The target is an N-acetyltransferase domain-containing protein from Gammaproteobacteria.

Target sequence: MDDTIDFLETAANCSLFHRISAYMTAELRESGHDQPEGSLTVADLQHAHAIFACRELSILGMIVVRLPADAEPARLYRLWIVPSARRSGIGRALMMQAERFVAGEGVQAIEFDTGQDLIPAVALYRSLDYKEKPFLERSPRSLLFRKSLASFQPEFERPTNTP

Starting minibinder: MTKEERREFKKKLVRLLKKIEPTLDEEQKKGLKELKMVLAHFFIEDDDEELFEELRRELKDPDSEAYKKIRKFIDSLS

Structure prediction before any mutation:
């Protein structure tokens, strides 16, 4: 079996996105957690980019990126990993691919909301250096994370490939 | 088709795509990714008979998205 992970990327308003979103919605409802908001409208989808992690035509997970109109941050939505592929690095890989896409579009920051009770996801975001914003701007049960991509600066003496 | 036949069809399709991918230029690889996107829609759930029959119908319908993507990709190999 080939373990290579391909990233398939396209405009988010596609049939694959809708089918995977239905699985995500059903799973969240079954676990009694939050439902996928609500905040990603049909109009938002027309300006959003989907990234799918795939192995041998099998989908392992998805993330959606909405690019801003101006100097605002990009927003992330719908990070979901099929149950059988969890705890295998797919979530980190999708987040990093989304960051590469956003940076490649010249956007300098990423923001998104997440439920504070989603412990593995929150731990992932913190491990990728996302910073929490003040809770007063958000729903009591959500965390807002932000990361500046513009903090990548050339340094005169910085070694390449520093661990 | 039986469950085993559907799984073998997917395996053959994967093998074919793996065989041709190294021979593609960058534009052809972009077309292959678009084709994979359409095909992956039908393989989200392992062995879904309804989705497989939908794929079979689309592969025979010249106006379907799957057929158009396959045709476009095949034409790009010339």
């Amino acid at each position: 079996m080939d373990d290579t992970i391909d990233f398939l990327e396209t405009a988010a308003n596609c049939s694959l996105f809708h089918r995977i979103s239905a699985y995500m919605t059903a799973e969240l409802r079954e676990s009694g957690h939050d439902q996928p908001e609500g905040s990603l409208t049909v109009a938002d989808l027309q300006h959003a980019h989907a990234i799918f992690a795939c192995r041998e035509l099998s989908i392992l997970g998805m993330i959606v990126v909405r690019l801003p109109a101006d100097a605002e941050p990009a927003r992330l939505y719908r990070l979901w990993i099929v149950p059988s592929a969890r705890r295998s690095g797919i979530g980190r890989a999708l987040m990093m691919q989304a960051e590469r896409f956003v940076a490649g579009e010249g956007v300098q920051a990423i923001e998104f909301d997440t439920g504070q009770d989603l412990i593995p996801a929150v731990a992932l975001y913190r491990s990728l250096d996302y910073k929490e914003k003040p809770f007063l701007e958000r729903s009591p049960r959500s965390l807002l994370f932000r990361k500046s991509l513009a903090s990548f600066q050339p340094e005169f003496e910085r070694p390449t490939n520093t661990p | 088709m039986t469950k085993e036949e559907r799984r073998e069809f997917k395996k053959k399709l994967v093998r074919l795509l793996k065989k041709i991918e190294p021979t593609l230029d960058e534009e052809q690889k972009k077309g292959l990714k678009e084709l994979k996107m359409v095909l992956a829609h039908f393989f989200i759930e392992d062995d879904d008979e309804e989705l497989f029959e939908e794929l079979r119908r689309e592969l025979k319908d010249p106006d379907s998205e799957a057929y158009k993507k396959i045709r476009k990709f095949i034409d790009s190999l010339s």

All structures and binding effects here are computed rather than measured, and they could be mistaken.

We begin with L17S+K36R+F43Y+I44V, and the binder is predicted to bind far less readily. In the starting design, its Leu17, Lys36 and Phe43 all rest against target Leu57, Lys36 also pairs with target Asp6, and Ile44 lies on target Leu16, Arg19 and Tyr23. The variant has no reliable pose. Shrinking two hydrophobic side chains may be costly, but we cannot separate the four substitutions.

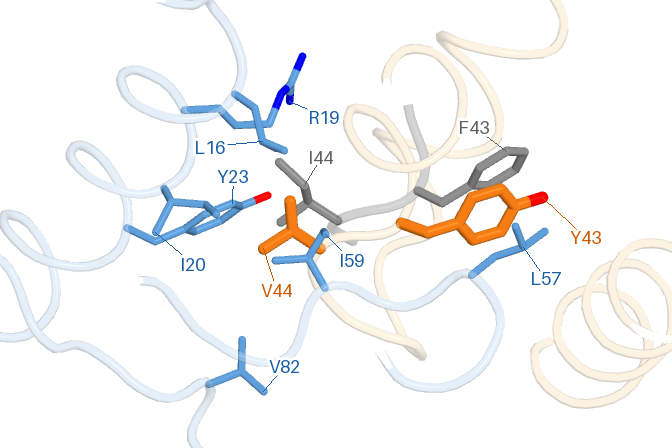
I44V and F43Y near target Leu16, Arg19, Tyr23 and Leu57, with old side chains gray, new ones orange and target residues blue. These views use one predicted model apiece and draw its polar contacts as dashes; the text counts only contacts that most of the models share.

Swapped into the parent sequence, our best so far, K10I+K18D+E54Y sharply impairs predicted binding, and no convincing complex emerges. Binder Lys10 hydrogen-bonds to target Ser58, which an isoleucine side chain cannot do. Binder Lys18 forms salt bridges with target Asp2 and Glu56, so aspartate there would likely turn attraction into repulsion. Binder Glu54 only grazes target Arg19.

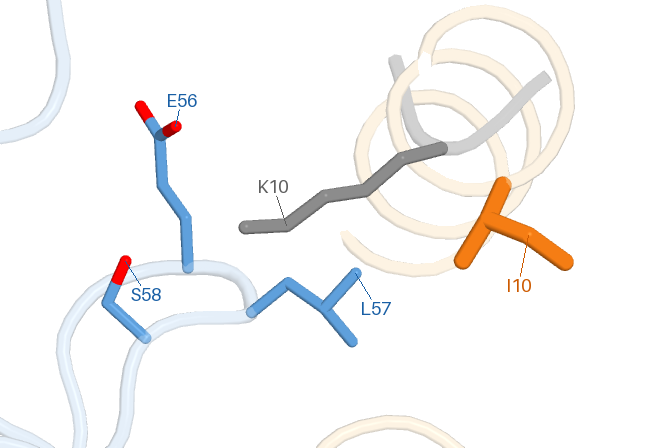
K10I beside target Glu56, Leu57 and Ser58.

Next is K18E+K36I, and computed affinity decreases relative to the parent sequence. The placement is uncertain, but the old contacts suggest a reason: together these lysines supply the salt bridges to target Asp2, Asp6 and Glu56. This acidic patch probably prefers positive partners.

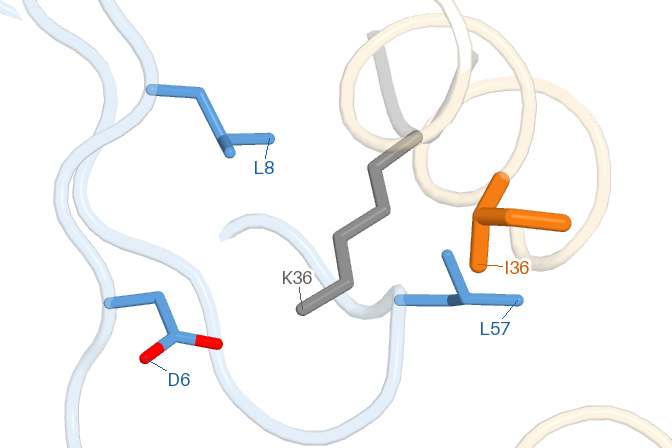
K36I laid onto the earlier design's pose, with target Asp6, Leu8 and Leu57.

For L39V+A40N+E45M, the model expects binding to fall and cannot settle on a pose. Binder Leu39 hardly reaches target Leu57, but Ala40 sits against target Ile59, where a polar amide may be unwelcome. Methionine also gives up the hydrogen bond from binder Glu45 to target Tyr23.

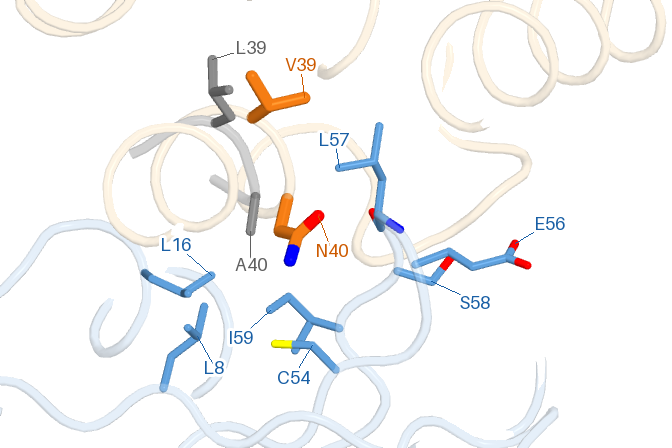
A40N and L39V near target Leu16, Cys54, Leu57 and Ile59.

In the presence of V14F+K18P+H41N+I44V, predicted binding appears diminished, without a dependable pose. Binder Val14 nestles against target Glu56 and Leu57, and His41 hydrogen-bonds to target Arg19. Proline is a natural suspect, since it removes the Lys18 salt bridges and tends to disrupt helices, though any of the four could contribute.

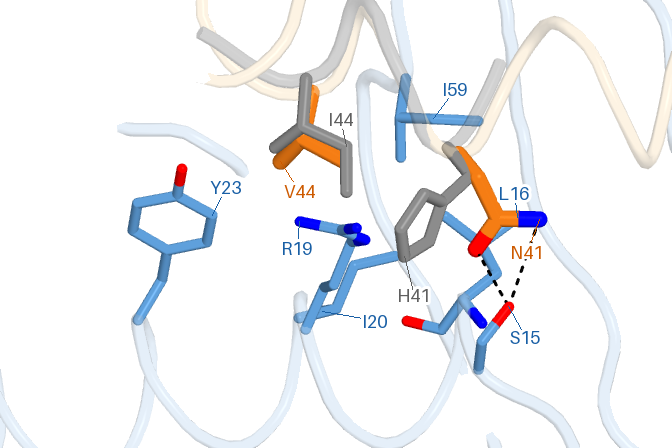
I44V and H41N among target Ser15, Leu16, Arg19 and Tyr23.

Carrying A40E+E45D, the binder is expected to engage the target much less readily, and its position becomes unclear. Glutamate would put a charge where binder Ala40 meets the hydrophobic target Ile59. Aspartate, shorter than binder Glu45, may no longer reach target Tyr23.

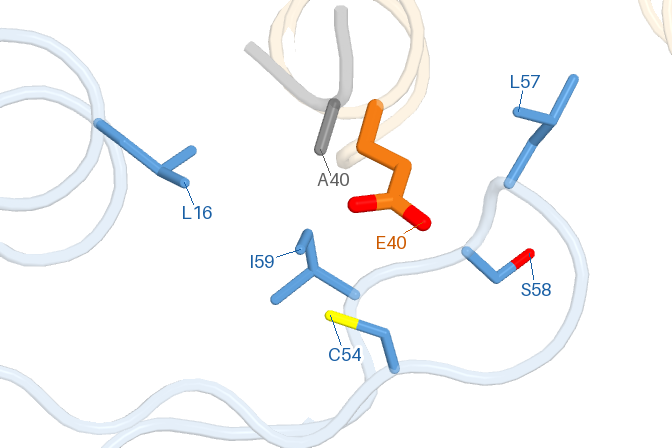
A40E facing target Leu16, Cys54, Leu57 and Ile59.

Introduced into the parent sequence, L17F+A40N+L51F impairs modelled binding and leaves no trustworthy pose. Asparagine again faces target Ile59, while phenylalanine may crowd the contact between binder Leu17 and target Leu57. Binder Leu51 only brushes target Arg19, so its contacts tell us little.

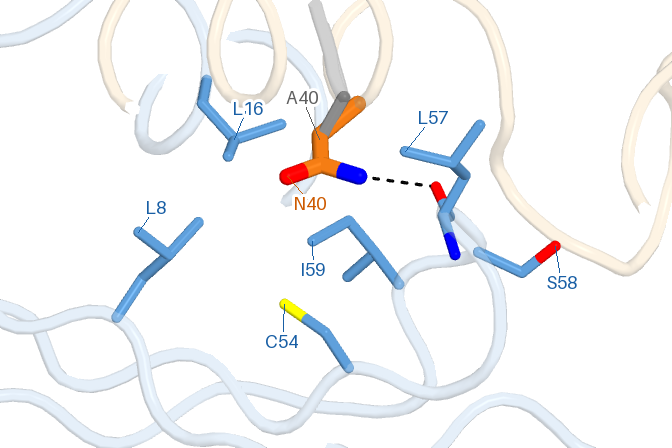
A40N near target Leu8, Leu16, Leu57 and Ile59.

With variant K36L+A40G+F43I, predicted affinity drops far below that of the parent sequence. We have no firm pose, but leucine cannot keep the salt bridge to target Asp6, glycine removes the methyl group on target Ile59, and isoleucine replaces the ring on target Leu57. Glycine may also loosen the binder's second helix.

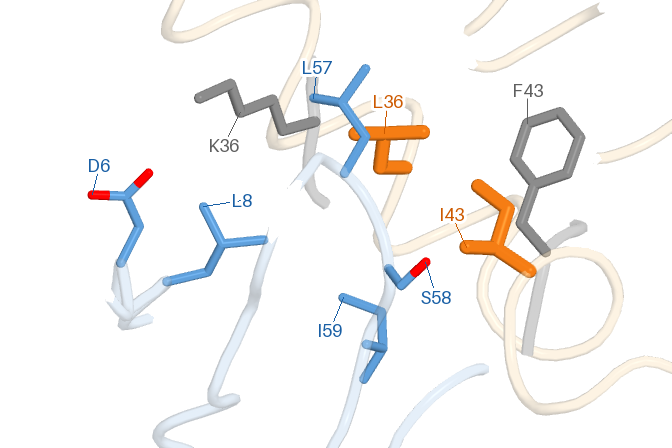
K36L and F43I beside target Asp6, Leu8, Leu57 and Ile59.

For K10H+F43I+I44N, binding is expected to fall, again with no clear arrangement of the chains. Histidine may not reach target Ser58 as binder Lys10 does, and both hydrophobic loop residues change, one on target Leu57 and the other on target Leu16 and Tyr23. The cause remains open, and the starting design is still our parent sequence.

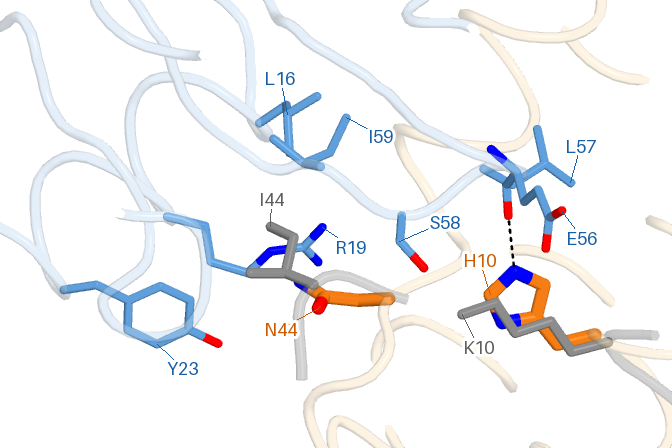
I44N and K10H with target Leu16, Arg19, Tyr23 and Ser58.

With K10Q+L17I+F43Y+I44F present, modelled binding appears essentially unaffected. Binder Gln10 keeps the hydrogen bond to target Ser58 and adds one to the backbone of target Glu56, and Ile17 still meets target Leu57. Binder Tyr43 nearly loses Leu57, while Phe44 leaves target Arg19 and spreads over target Leu16, Ile20, Tyr23, Ile59 and Trp80. Gains and losses may cancel, and we keep the parent sequence.

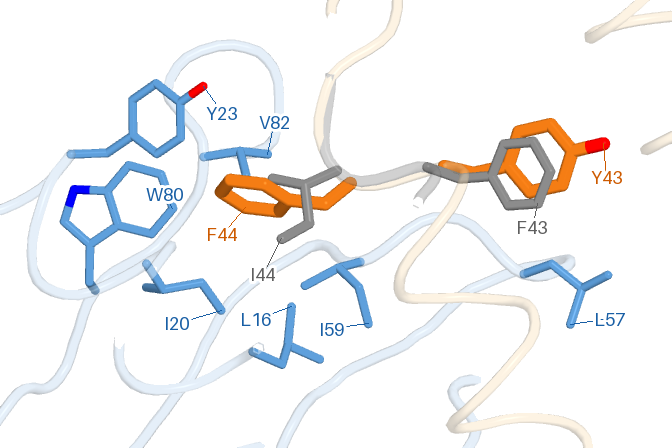
I44F and F43Y near target Leu16, Ile20, Tyr23, Leu57, Ile59 and Trp80.

Given A40Y+H41N+E45K, the binder is predicted to bind more readily. Where alanine touched only target Ile59, binder Tyr40 also reaches target Leu8, Leu16, Cys54 and Leu57, and hydrogen-bonds to the backbone of target Glu56. Its ring seems to fill hydrophobic space that alanine left empty. Binder Asn41 trades the histidine's hydrogen bond with target Arg19 for bonds to target Ser15 and the Leu16 backbone, and Lys45 leans on target Tyr23 without the old hydrogen bond.

Elsewhere, binder Asp46 gains a hydrogen bond to target Ser84, while Lys36 slips off target Leu57 and Met37 off target Thr10 and Phe52. Notice that H41N also appeared in a losing combination, so a group's result is no verdict on each member. All three substitutions enter the parent sequence.

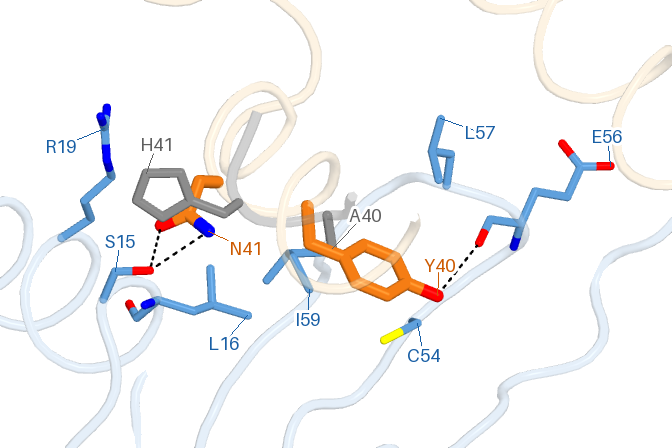
A40Y and H41N against target Ser15, Leu16, Arg19, Cys54, Leu57 and Ile59.

Swapped into this new parent sequence, M37S+F42W+E54Q severely impairs computed binding, and no credible pose remains. Serine is probably too small and polar to cover target Leu8 and Leu16 as binder Met37 does. Glutamine removes the salt bridge that binder Glu54 now makes with target Arg19. Binder Phe42 has no consistent target contact, so any effect of tryptophan is unexplained.

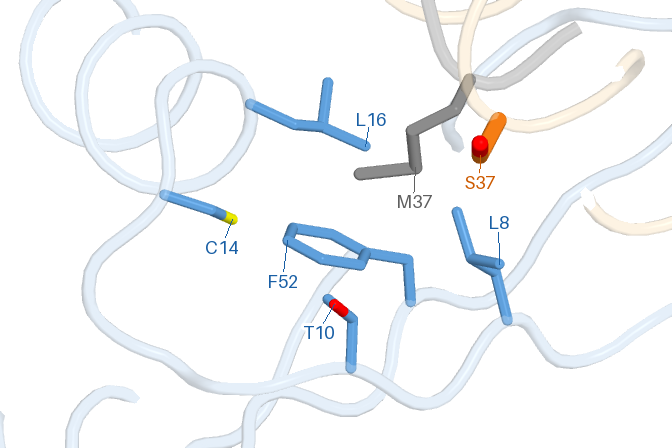
M37S near target Leu8, Thr10, Leu16 and Phe52.

For variant V14M+K18A+D48I+E54S, predicted affinity is greatly reduced and the pose is unresolved. Alanine abandons the salt bridges to target Asp2 and Glu56, and serine the one to target Arg19, a plausible cost. Methionine also adds bulk beside target Glu56 and Leu57, whereas binder Asp48 only skims target Tyr23.

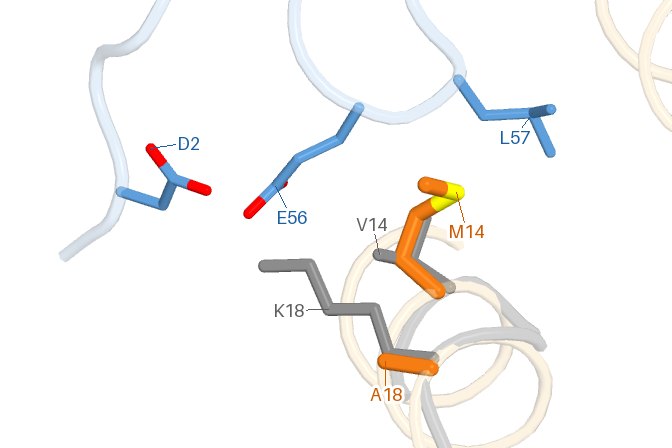
V14M and K18A laid onto the earlier design's pose, with target Asp2, Glu56 and Leu57.

For K11R+V14S+D25N+M37L, the model expects binding to rise. Binder Arg11 forms a salt bridge with target Glu56, where lysine had no lasting contact. Binder Ser14 keeps valine's contacts with target Glu56 and Leu57, and position 25 stays off the interface. Binder Leu37 holds target Leu8 and exchanges target Leu16 for Thr10.

Around them, binder Lys18 switches from target Glu56 to Asp6, and Lys33 meets target Leu8 and hydrogen-bonds to the Glu9 backbone. Binder Lys10 loses a contact with target Leu57, and Tyr40 its backbone hydrogen bond. The benefit may come from this broader resettling, and we carry all four substitutions forward.

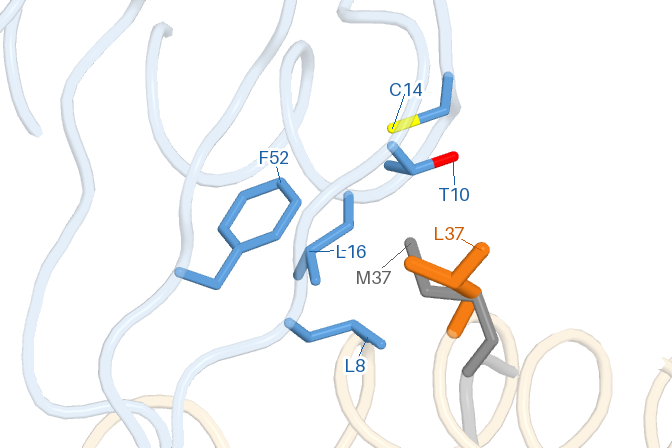
M37L beside target Leu8, Thr10, Leu16 and Phe52.

In the presence of R11A+I44S, predicted binding appears enhanced. Binder Ala11 simply rests on target Glu56, so the arginine's salt bridge is evidently dispensable. Binder Ser44 gives up isoleucine's packing on target Leu16, Arg19, Ile20, Tyr23 and Ile59 for a hydrogen bond to Tyr23. Meanwhile, binder Leu37 reaches target Phe52 and Asn41 gains a hydrogen bond to target Arg19. Perhaps the neighbors seat better, but size alone cannot explain it, since valine and asparagine at position 44 appeared in losing variants. Both substitutions join the parent sequence.

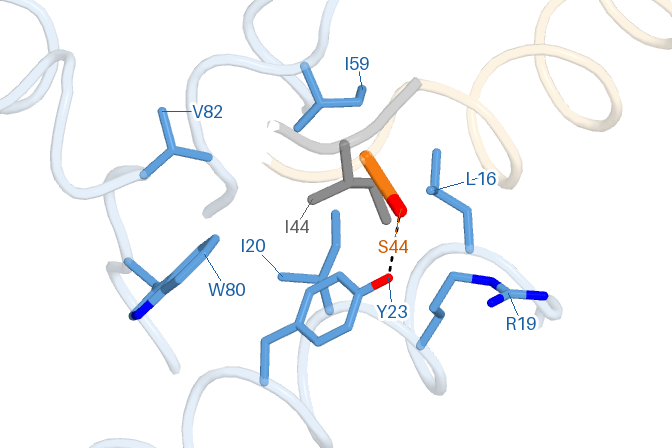
I44S near target Leu16, Arg19, Ile20, Tyr23 and Ile59.

Bearing A11G+S14H+K18Q+N41L, the binder is modelled as binding far less readily. Binder Gly11 almost loses target Glu56, although His14 keeps serine's contacts and adds a hydrogen bond to target Asp2. Binder Gln18 offers only a hydrogen bond to Asp2, in place of salt bridges to target Asp2 and Asp6. Binder Leu41 retains the packing and the backbone bond to target Arg19, but loses the side-chain hydrogen bonds to target Ser15 and Arg19.

Binder Ser44 picks up Arg19, but Leu17 leaves target Leu57, Leu37 leaves target Phe52, and Asp46 loses its bond to the target Ser84 backbone. The weakened polar contacts are a likely part of the cost.

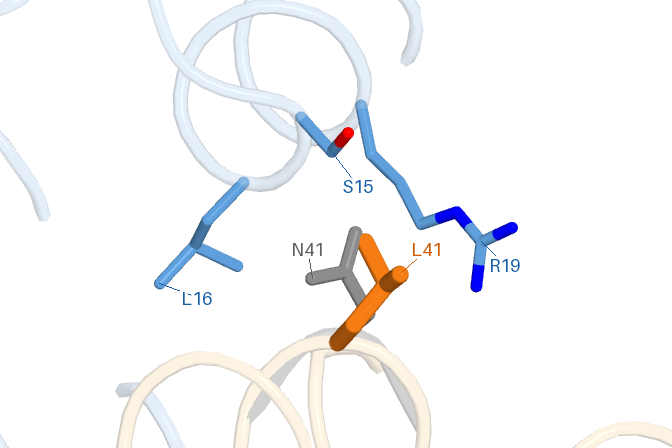
N41L against target Ser15, Leu16 and Arg19.

Placed in the parent sequence, R7M+L17Y+Y40K+F43N strongly impairs predicted binding, leaving the pose in doubt. Binder Arg7 scarcely meets target Met1, but Leu17, Tyr40 and Phe43 all surround target Leu57, and the Phe43 backbone hydrogen-bonds to that of target Ile59. Adding a charge and polar groups probably disrupts this hydrophobic cluster.

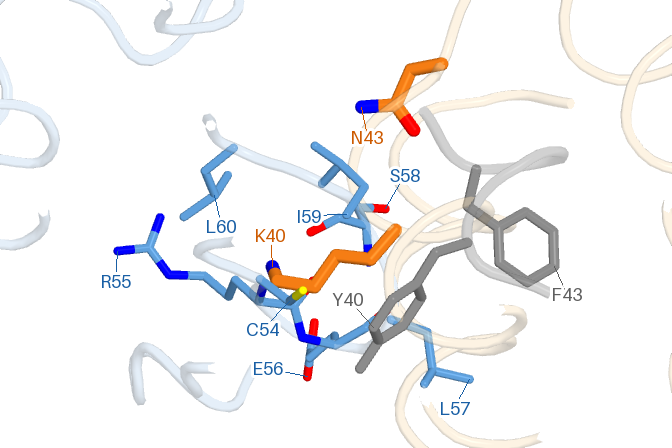
Y40K and F43N laid onto the earlier design's pose, with target Cys54, Leu57, Ser58 and Ile59.

With variant L37F+Y40W, computed affinity falls far below that of the parent sequence, and no stable placement is found. Binder Leu37 already fits against target Leu8, Thr10 and Phe52, and Tyr40 against target Leu16, Cys54, Leu57 and Ile59. Both replacements are hydrophobic but larger, so one or both may overfill the space.

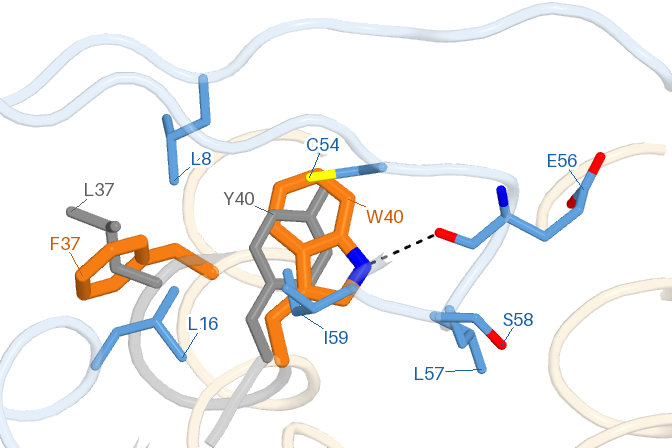
Y40W and L37F near target Leu8, Leu16, Cys54, Leu57 and Ile59.

The best design overall is therefore the one reached at the R11A+I44S step. It differs from the start by K11A+V14S+D25N+M37L+Y40 in place of Ala40, together with H41N+I44S+E45K, and it is predicted to bind far better, with a confidently modelled interface.

Final sequence: MTKEERREFKAKLSRLLKKIEPTLNEEQKKGLKELKLVLYNFFSKDDDEELFEELRRELKDPDSEAYKKIRKFIDSLS

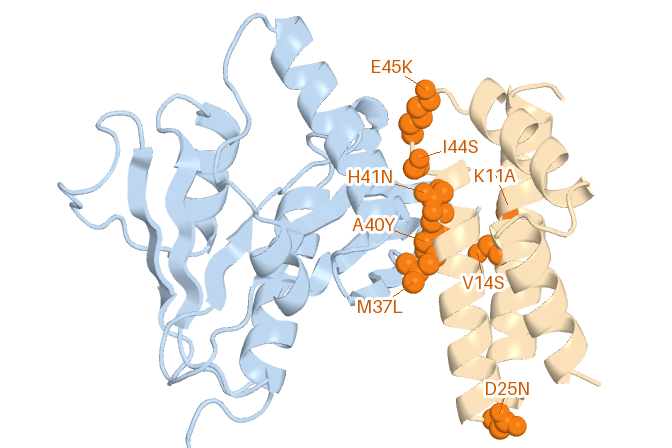
The whole final complex, with the target pale blue, the binder pale orange and side chains that differ from the start as orange spheres.

So what does this target want? The predictions favor a well-fitted hydrophobic center: binder Leu13, Leu17 and Phe43 around target Leu57, Tyr40 reaching target Leu16, Cys54, Leu57 and Ile59, and Leu37 on target Leu8, Thr10 and Phe52. Around it, they favor binder Lys18 facing target Asp2 and Asp6, Lys33 and Lys36 along target Leu8, and small residues at binder positions 11 and 14. Hydrogen bonds complete the interface, from binder Lys10 to target Ser58, Asn41 to target Ser15 and Arg19, Ser44 to target Tyr23, and Asp46 to target Ser84.

The predictions argue against removing or reversing the positive charge at binder position 18, placing charges or small polar groups at position 40, and enlarging positions 37 and 40 together beyond leucine and tyrosine. Since every step combines substitutions, these preferences are inferences from groups of changes.